Fructose-1,6-bisphosphatase isozyme 2 offers a binder a stretch of helices and loops where greasy side chains lie among polar groups. The chemical problem is to cover the greasy parts without crowding them or leaving polar atoms stranded away from water. All structures and binding effects here are computed predictions, not measurements.

Target sequence: MSFDFLQDGSSPYGARYVGSMVSDIHRTIAYGGIFMYPANEKSPKGKLRLLYECNPIAFLIEQAGGMATTGSQRVLDVQPVEIHQRVPFVVGSPDDVNEFLTFVKKHQ

Starting binder, a 92-residue minibinder: REELSAEEALEELAELMFKNVKILADMFKNGKIDEEDMKEVLQKMYKVIKAVIKAFAKRRKASEEEVERVEERLAQYGKKYLSMMESIIRRQ

Predicted structure:
């Protein structure tokens, strides 16, 4: 399942983040699956900037019929408190994102 | 189908840009950021929106004419919001 591949957080995204973010989002919309920039030891609050990276992408994903979440909250509902604020960023089809959220709750 | 066109999606992204301008203006008035911070964030947001709306227009198979209109309107919004931020800076 593509969910397990993307849940690793270290796969194709990490190698091409700067040059391919839009292509990765387009691929997720077109072929399904989940795309994640989770928090990790190197990026404890996530990788992407809420105000000017996550919010425009989250809007477009939702217009394409997808979902965008930090894992705990809809990205577009996060209130910015700093201009360079980062958040965890999880996007994909509603089914795949909801499956991820169910998995997270089950293992709390 | 009731999906938004690229032009309609741009109008919604322009509202997001406006919301961000208001947030930046508040932070500037409270001394949390300076003029260069506000301009940098607006410029970076504009670049992200430009790239993403072009990819969205391609996905929607927008005509060449619609792409041209979308790009022109995005440029108009960019100029409008930059002008608004300059006006806010002058009032401080």
């Amino acid at each position: 399942m593509s969910f397990d591949f993307l849940q690793d957080g270290s796969s194709p995204y990490g190698a091409r983040y700067v040059g391919s973010m839009v292509s990765d989002i387009h691929r997720t919309i077109a072929y399904g699956g989940i795309f994640m920039y989770p928090a990790n030891e190197k990026s404890p609050k996530g990788k992407l900037r809420l105000l000017y990276e996550c919010n425009p992408i989250a809007f477009l994903i939702e217009q394409a019929g997808g979902m965008a979440t930090t894992g705990s909250q809809r990205v577009l509902d996060v209130q910015p408190v700093e201009i360079h604020q980062r958040v965890p960023f999880v996007v994909g089809s509603p089914d795949d994102v909801n499956e991820f959220l169910t998995f997270v709750k089950k293992h709390q | 189908r009731e999906e938004l066109s690229a032009e309609e999606a741009l109008e919604e992204l322009a509202e997001l840009m406006f919301k961000n301008v208001k947030i930046l203006a508040d932070m500037f008035k409270n001394g949390k950021i300076d003029e260069e911070d506000m301009k940098e964030v607006l410029q970076k947001m504009y670049k992200v929106i430009k790239a993403v709306i072009k990819a969205f227009a391609k996905r929607r198979k927008a005509s060449e004419e619609e792409v041209e209109r979308v790009e022109e309107r995005l440029a108009q919004y960019g100029k409008k919001y930059l002008s608004m931020m300059e006006s806010i800076i002058r009032r401080q």

Each variant is made from, and compared with, the best design so far, called the template. Edited positions always belong to the binder.

## Variant 1

Problem: A9, in the first helix, only grazes target F59. With A9V, is predicted binding tightened or loosened?

Solution: Tightened, by the look of it. Valine rests against target F59, L60 and Q63, although binder L4 loses its hold on Q63. The added methyl groups probably cover greasy surface that alanine cannot reach. A9V enters the template.

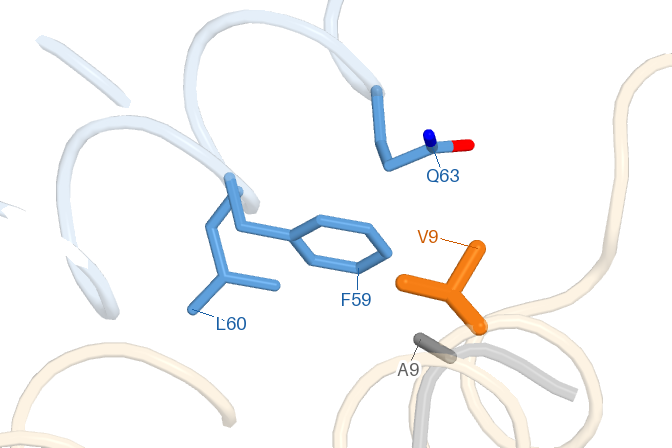
A9V beside target F59, L60 and Q63, with the old side chain gray, the new one orange and target residues blue. Only one of the repeated predictions is pictured each time, with dashes for its possible hydrogen bonds; the text goes by what most predictions agree on, which may be fewer bonds.

## Variant 2

Problem: L4, in the opening loop, brushes target Q63. Is the predicted binder worse after L4R?

Solution: No, it is expected to bind about the same. Arginine hydrogen-bonds to target Q63, but a bond at this edge may merely replace one to water. The template keeps L4.

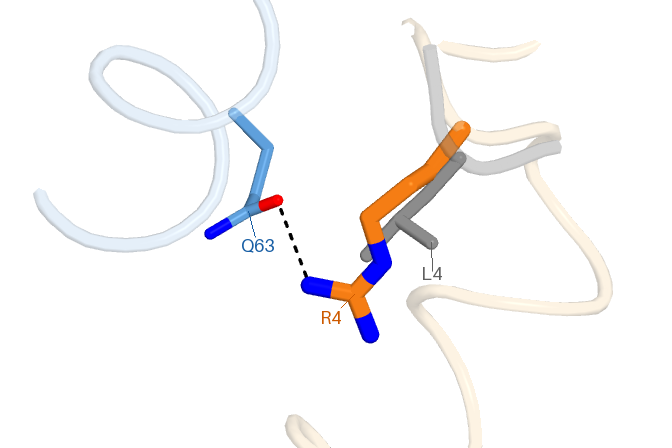
L4R near target Q63, with the old binder overlaid on the new pose.

## Variant 3

Problem: N20, in the first helix, lies against target L51 and hydrogen-bonds to its backbone. Would N20A improve the modelled binder?

Solution: Probably not; it looks worse. Alanine hardly reaches target L51 and has no side-chain group to bond with, which likely leaves that loop less firmly held. N20 stays.

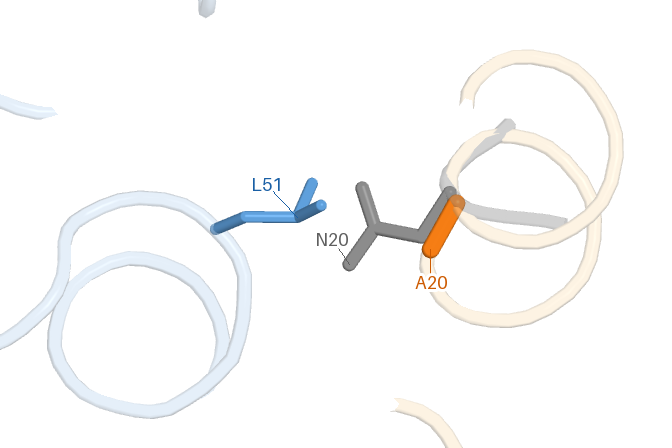
N20A near target L51, with the old binder overlaid on the new pose.

## Variant 4

Problem: L13, in the first helix, covers target P56, F59 and L60. Does L13Q tighten or loosen computed binding?

Solution: It appears to loosen it. Glutamine bonds to the backbone of target P56 but gives up the hydrophobic contacts, and binder F56 slips from target Q63 and A64. A hydrogen bond seems poor payment for uncovering this patch. L13 stays.

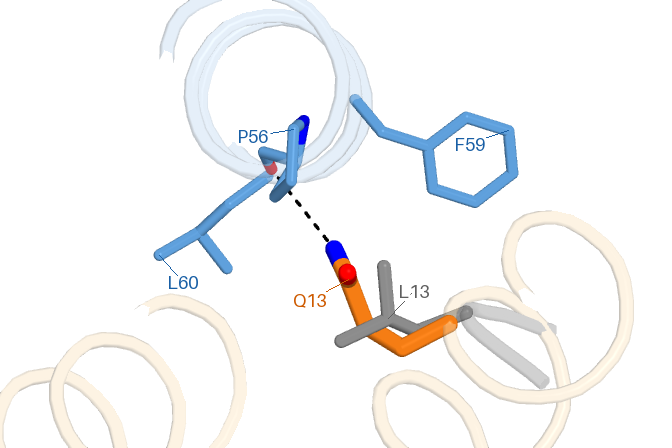
L13Q with target P56, F59 and L60, the old binder overlaid on the new pose.

## Variant 5

Problem: I53, in the second helix, skims target L60, while K80, in the third, has no lasting target contact. Is the binder predicted to be worse after I53L and K80A?

Solution: Yes, it is expected to bind worse. Neither new residue touches the target consistently. So small a change in contacts explains little, and the edits cannot be judged separately. Both are dropped.

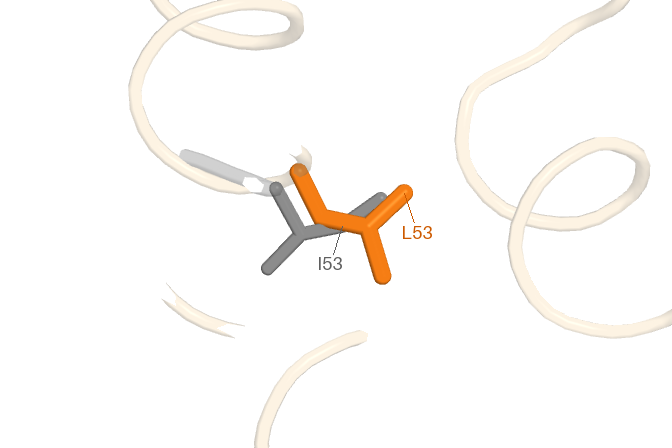
I53L, with the old binder overlaid on the new pose and no target residue near enough to draw.

## Variant 6

Problem: L24, in the first helix, leans on target I83, and M45, in the second, on target Y52. Would L24I with M45L make a better binder in the model?

Solution: Probably not; it looks worse. I24 only brushes target L51 and I83, while L45 keeps target Y52 and adds P56. Looser cover of I83 may matter, but either edit could be responsible. Neither is kept.

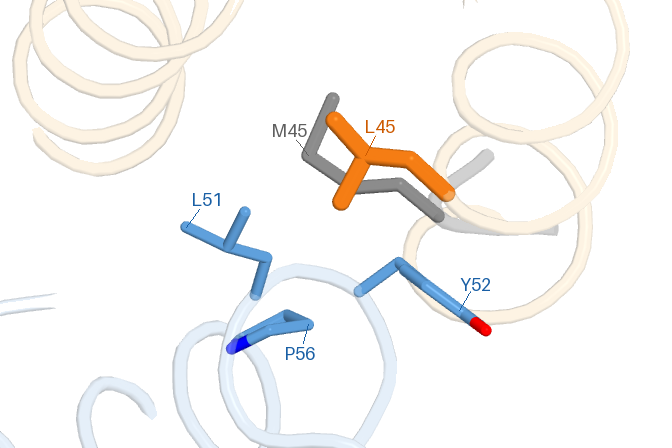
M45L beside target L51, Y52 and P56.

## Variant 7

Problem: A55, in the second helix, sits against target H26 and I29. With A55G, is predicted binding tightened or loosened?

Solution: Loosened, it seems. Glycine makes only faint contact with target H26, I29 and A30. Losing the methyl group probably leaves a gap, and glycine also tends to destabilize helices. A55 stays.

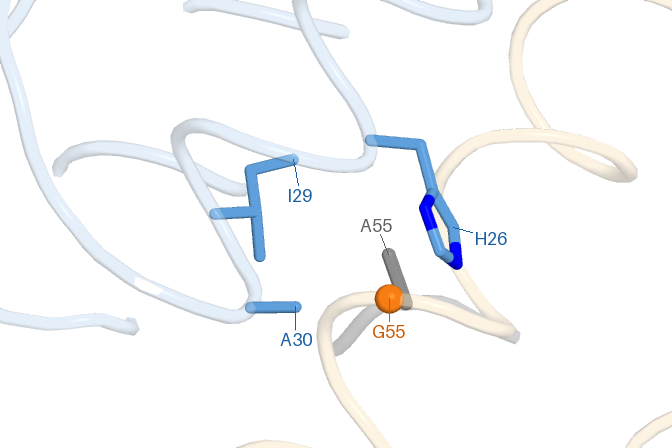
A55G beside target H26, I29 and A30.

## Variant 8

Problem: L4 grazes target Q63, and V48, in the second helix, nestles against target E53, P56 and I57. Do L4F and V48A leave a worse predicted binder?

Solution: Yes, it is expected to bind far worse. The binder shifts on the target, with F4 against target Q63 and A48 against target V18 and P56. Shrinking a central side chain may unseat the helix, though L4F could contribute. Both edits are dropped.

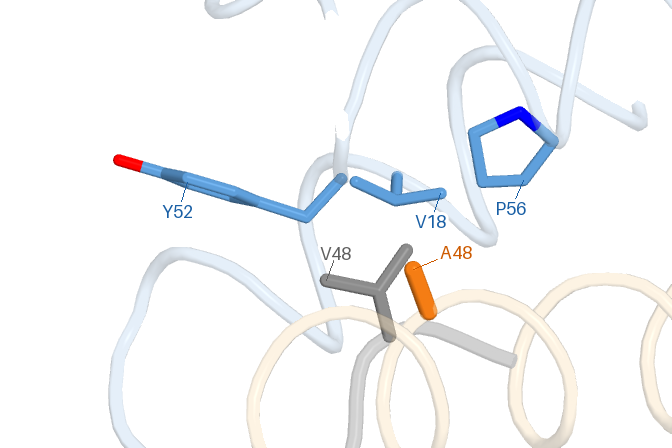
V48A with target V18, Y52 and P56, the old binder overlaid on the new pose.

## Variant 9

Problem: R59, in the second helix, touches target A64 and hydrogen-bonds to its backbone. Would R59K improve the modelled binder?

Solution: Probably not; it looks unchanged. Lysine instead touches target I29 and bonds to that backbone. Either long, positive side chain can apparently find a carbonyl here. The template keeps R59.

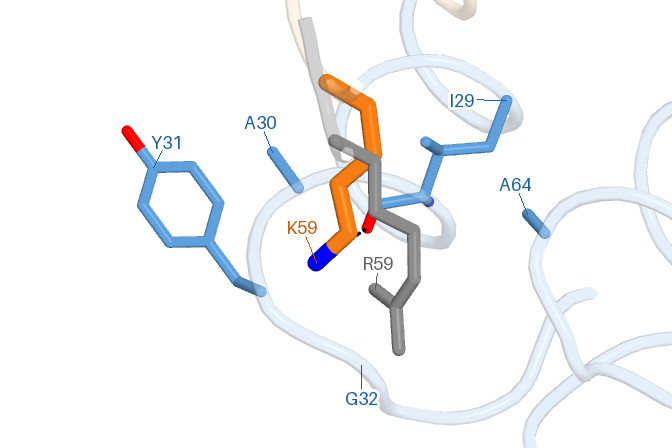
R59K among target I29, A30, Y31, G32 and A64.

## Variant 10

Problem: R59 still reaches the backbone of target A64. Does R59L tighten or loosen computed binding?

Solution: It appears to loosen it greatly. Leucine settles against target H26 and I29, and binder A55 loses both. Unlike arginine or lysine, leucine offers no side-chain hydrogen bond, and it may displace its neighbor as well. R59 stays.

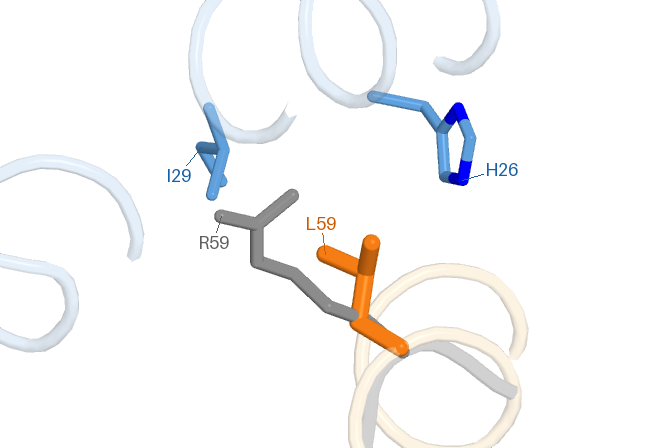
R59L near target H26 and I29, with the old binder overlaid on the new pose.

## Variant 11

Problem: M27, in the first helix, lies along target E82 and I83. Is the predicted binder worse after M27L?

Solution: Yes, it is expected to bind far worse. Leucine keeps only target I83. Its shorter, branched shape may fit this loop poorly, though the lost contact hardly explains so large a drop. M27 stays.

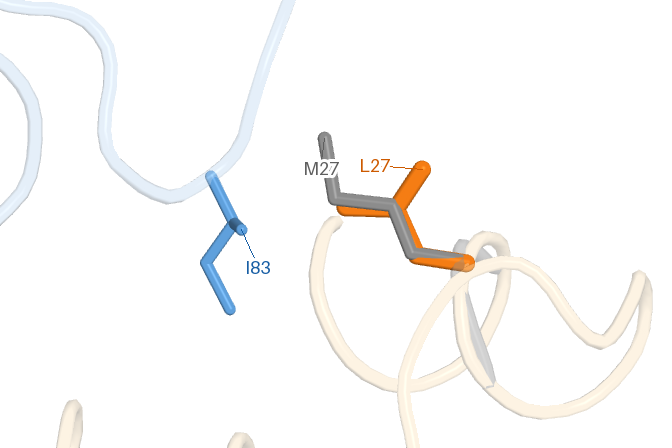
M27L near target I83, with the old binder overlaid on the new pose.

## Variant 12

Problem: A51, in the second helix, touches target V22. Would A51F make a better binder in the model?

Solution: Probably, yes. The ring meets target F5, V22 and H26, and binder K58 and R59 gain contact with target A30. Phenylalanine likely fills space that alanine leaves empty between a target helix and the start of the target chain. A51F enters the template.

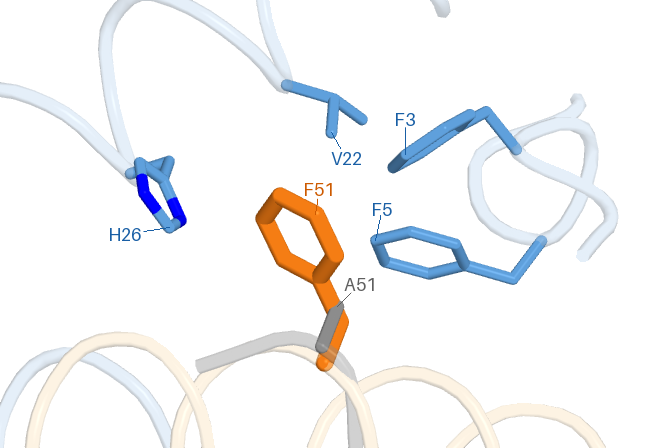
A51F among target F3, F5, V22 and H26.

## Variant 13

Problem: In the second helix, I49 rests on target P56, and A55 on target H26 and I29. With I49L and A55Y, is predicted binding tightened or loosened?

Solution: Greatly loosened, by the look of it. The complex cannot be modelled reliably, so no new contacts can be read. Tyrosine may be too large where alanine already meets the target, but I49L is not tested alone. Neither is kept.

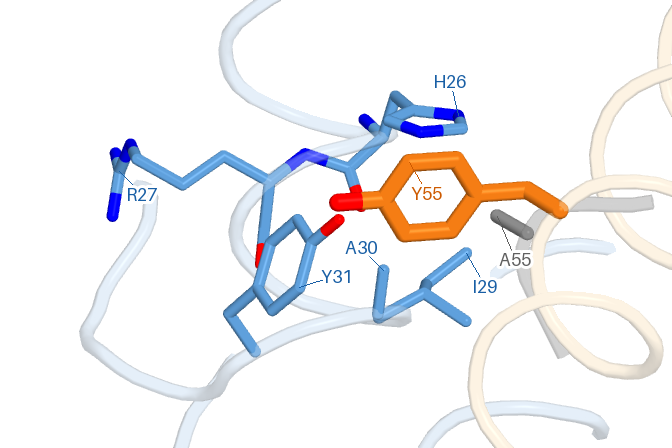
A55Y near target H26, I29 and A30, with the variant overlaid on the earlier design's pose.

## Variant 14

Problem: E12, in the first helix, lies against target F59, and V48 against target F5, E53 and P56. Is the binder predicted to be worse after E12G and V48T?

Solution: No, it is expected to bind better. G12 scarcely meets target F59, while T48 keeps target P56 and hydrogen-bonds to the backbone of target Y52. Threonine adds a hydroxyl at about valine's size, and removing a charge beside F59 may also help. The credit cannot be divided, and both enter the template.

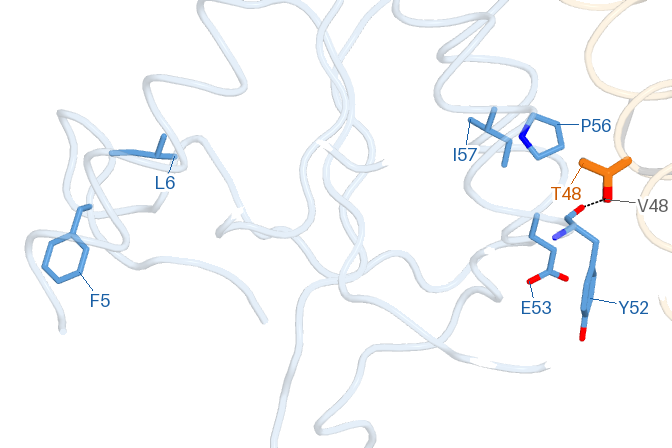
V48T among target F5, Y52, E53, P56 and I57.

## Variant 15

Problem: M27 now touches just target I83. Would M27F improve the modelled binder?

Solution: Probably not; it looks unchanged. Phenylalanine spreads across target V81, E82 and I83, yet the wider contact brings no predicted gain. It may supply the reach that methionine has and leucine lacks. The template keeps M27.

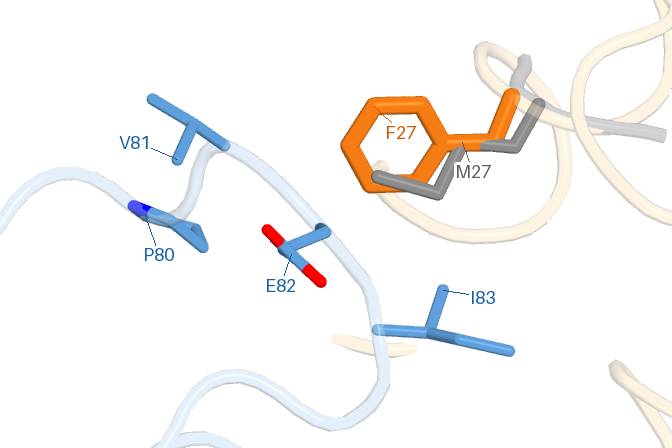
M27F along target P80, V81, E82 and I83.

## Variant 16

Problem: I53 makes light contact with target L60. Does I53V tighten or loosen computed binding?

Solution: It appears to loosen it. Valine still skims target L60, but binder L13 loses that residue, and binder R60 loses its bond to the backbone of target Q63. Isoleucine may matter by holding its neighbors in position. I53 stays.

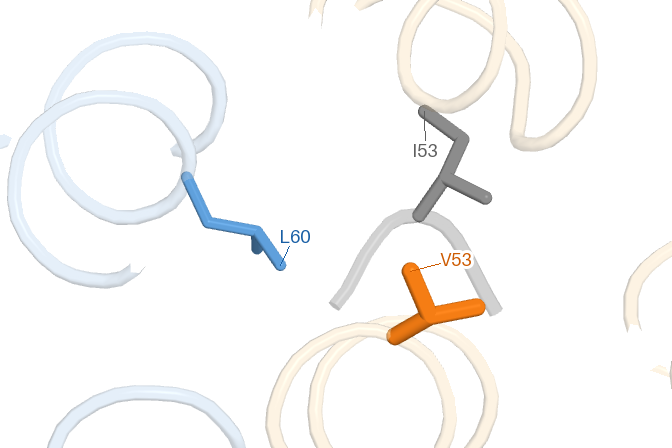
I53V near target L60.

## Variant 17

Problem: In the second helix, D37 touches target I83, and V52 presses against target I29 and L60. Do D37E and V52A leave a worse predicted binder?

Solution: No, it is expected to bind better. E37 keeps target I83, A52 lightly meets target I29, I57 and L60, and binder T48 gains target E53 and I57. The smaller residue may let the helix settle, or glutamate may help by favoring helix more than aspartate does. Both enter the template, with the credit unresolved.

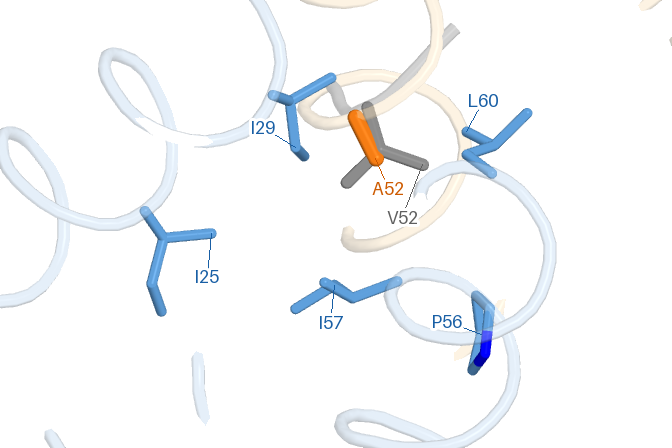
V52A among target I25, I29, P56, I57 and L60.

## Variant 18

Problem: N20 touches target L51 and bonds to its backbone, while M27 spans target V81, E82 and I83. Would N20L with M27F make a better binder in the model?

Solution: Probably not; it looks worse. L20 touches target L51 without the hydrogen bond, and F27 covers target E82 and I83. Since M27F alone is neutral on an earlier template and N20A also hurts, the missing bond is the likelier cause. Both edits are dropped.

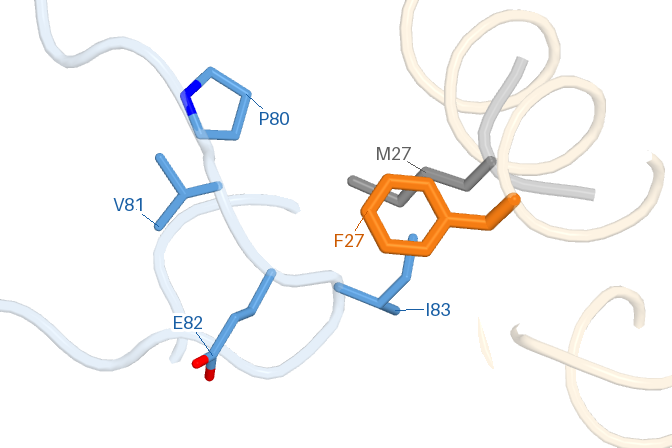
M27F beside target P80, V81, E82 and I83.

## The resulting design

Variant 17 is the best overall, carrying A9V, E12G, D37E, V48T, A51F and V52A. It is predicted to bind far better than the starting design, with a confidently modelled interface.

Final sequence: REELSAEEVLEGLAELMFKNVKILADMFKNGKIDEEEMKEVLQKMYKTIKFAIKAFAKRRKASEEEVERVEERLAQYGKKYLSMMESIIRRQ

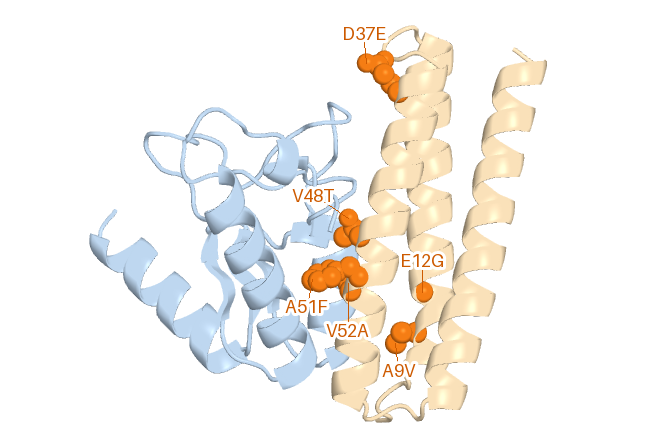
The whole final complex, with the target pale blue, the binder pale orange and side chains that differ from the start as orange spheres.

## What the target wants

The predictions favor hydrophobic cover fitted to the available space. Binder V9 and L13 cover the patch around target F59 and L60, with I53 apparently supporting them, and F51 fills the space by target V22 and H26. Position 27 favors methionine or phenylalanine along the loop bearing target I83. Alanine suits position 55, against target H26 and I29.

They also favor hydrogen bonds to the target backbone at particular places: binder N20 to target L51, and arginine or lysine at binder position 59 to target I29 or A64. Binder T48, bonded to target Y52, and the small A52 belong to the best design, though each arrives with a partner edit.

The predictions argue against glutamine at 13, leucine at 27 or 59, valine at 53, glycine at 55 and nonpolar replacements at 20. Alanine at 48 and tyrosine at 55 are suspect, on the evidence of paired edits only.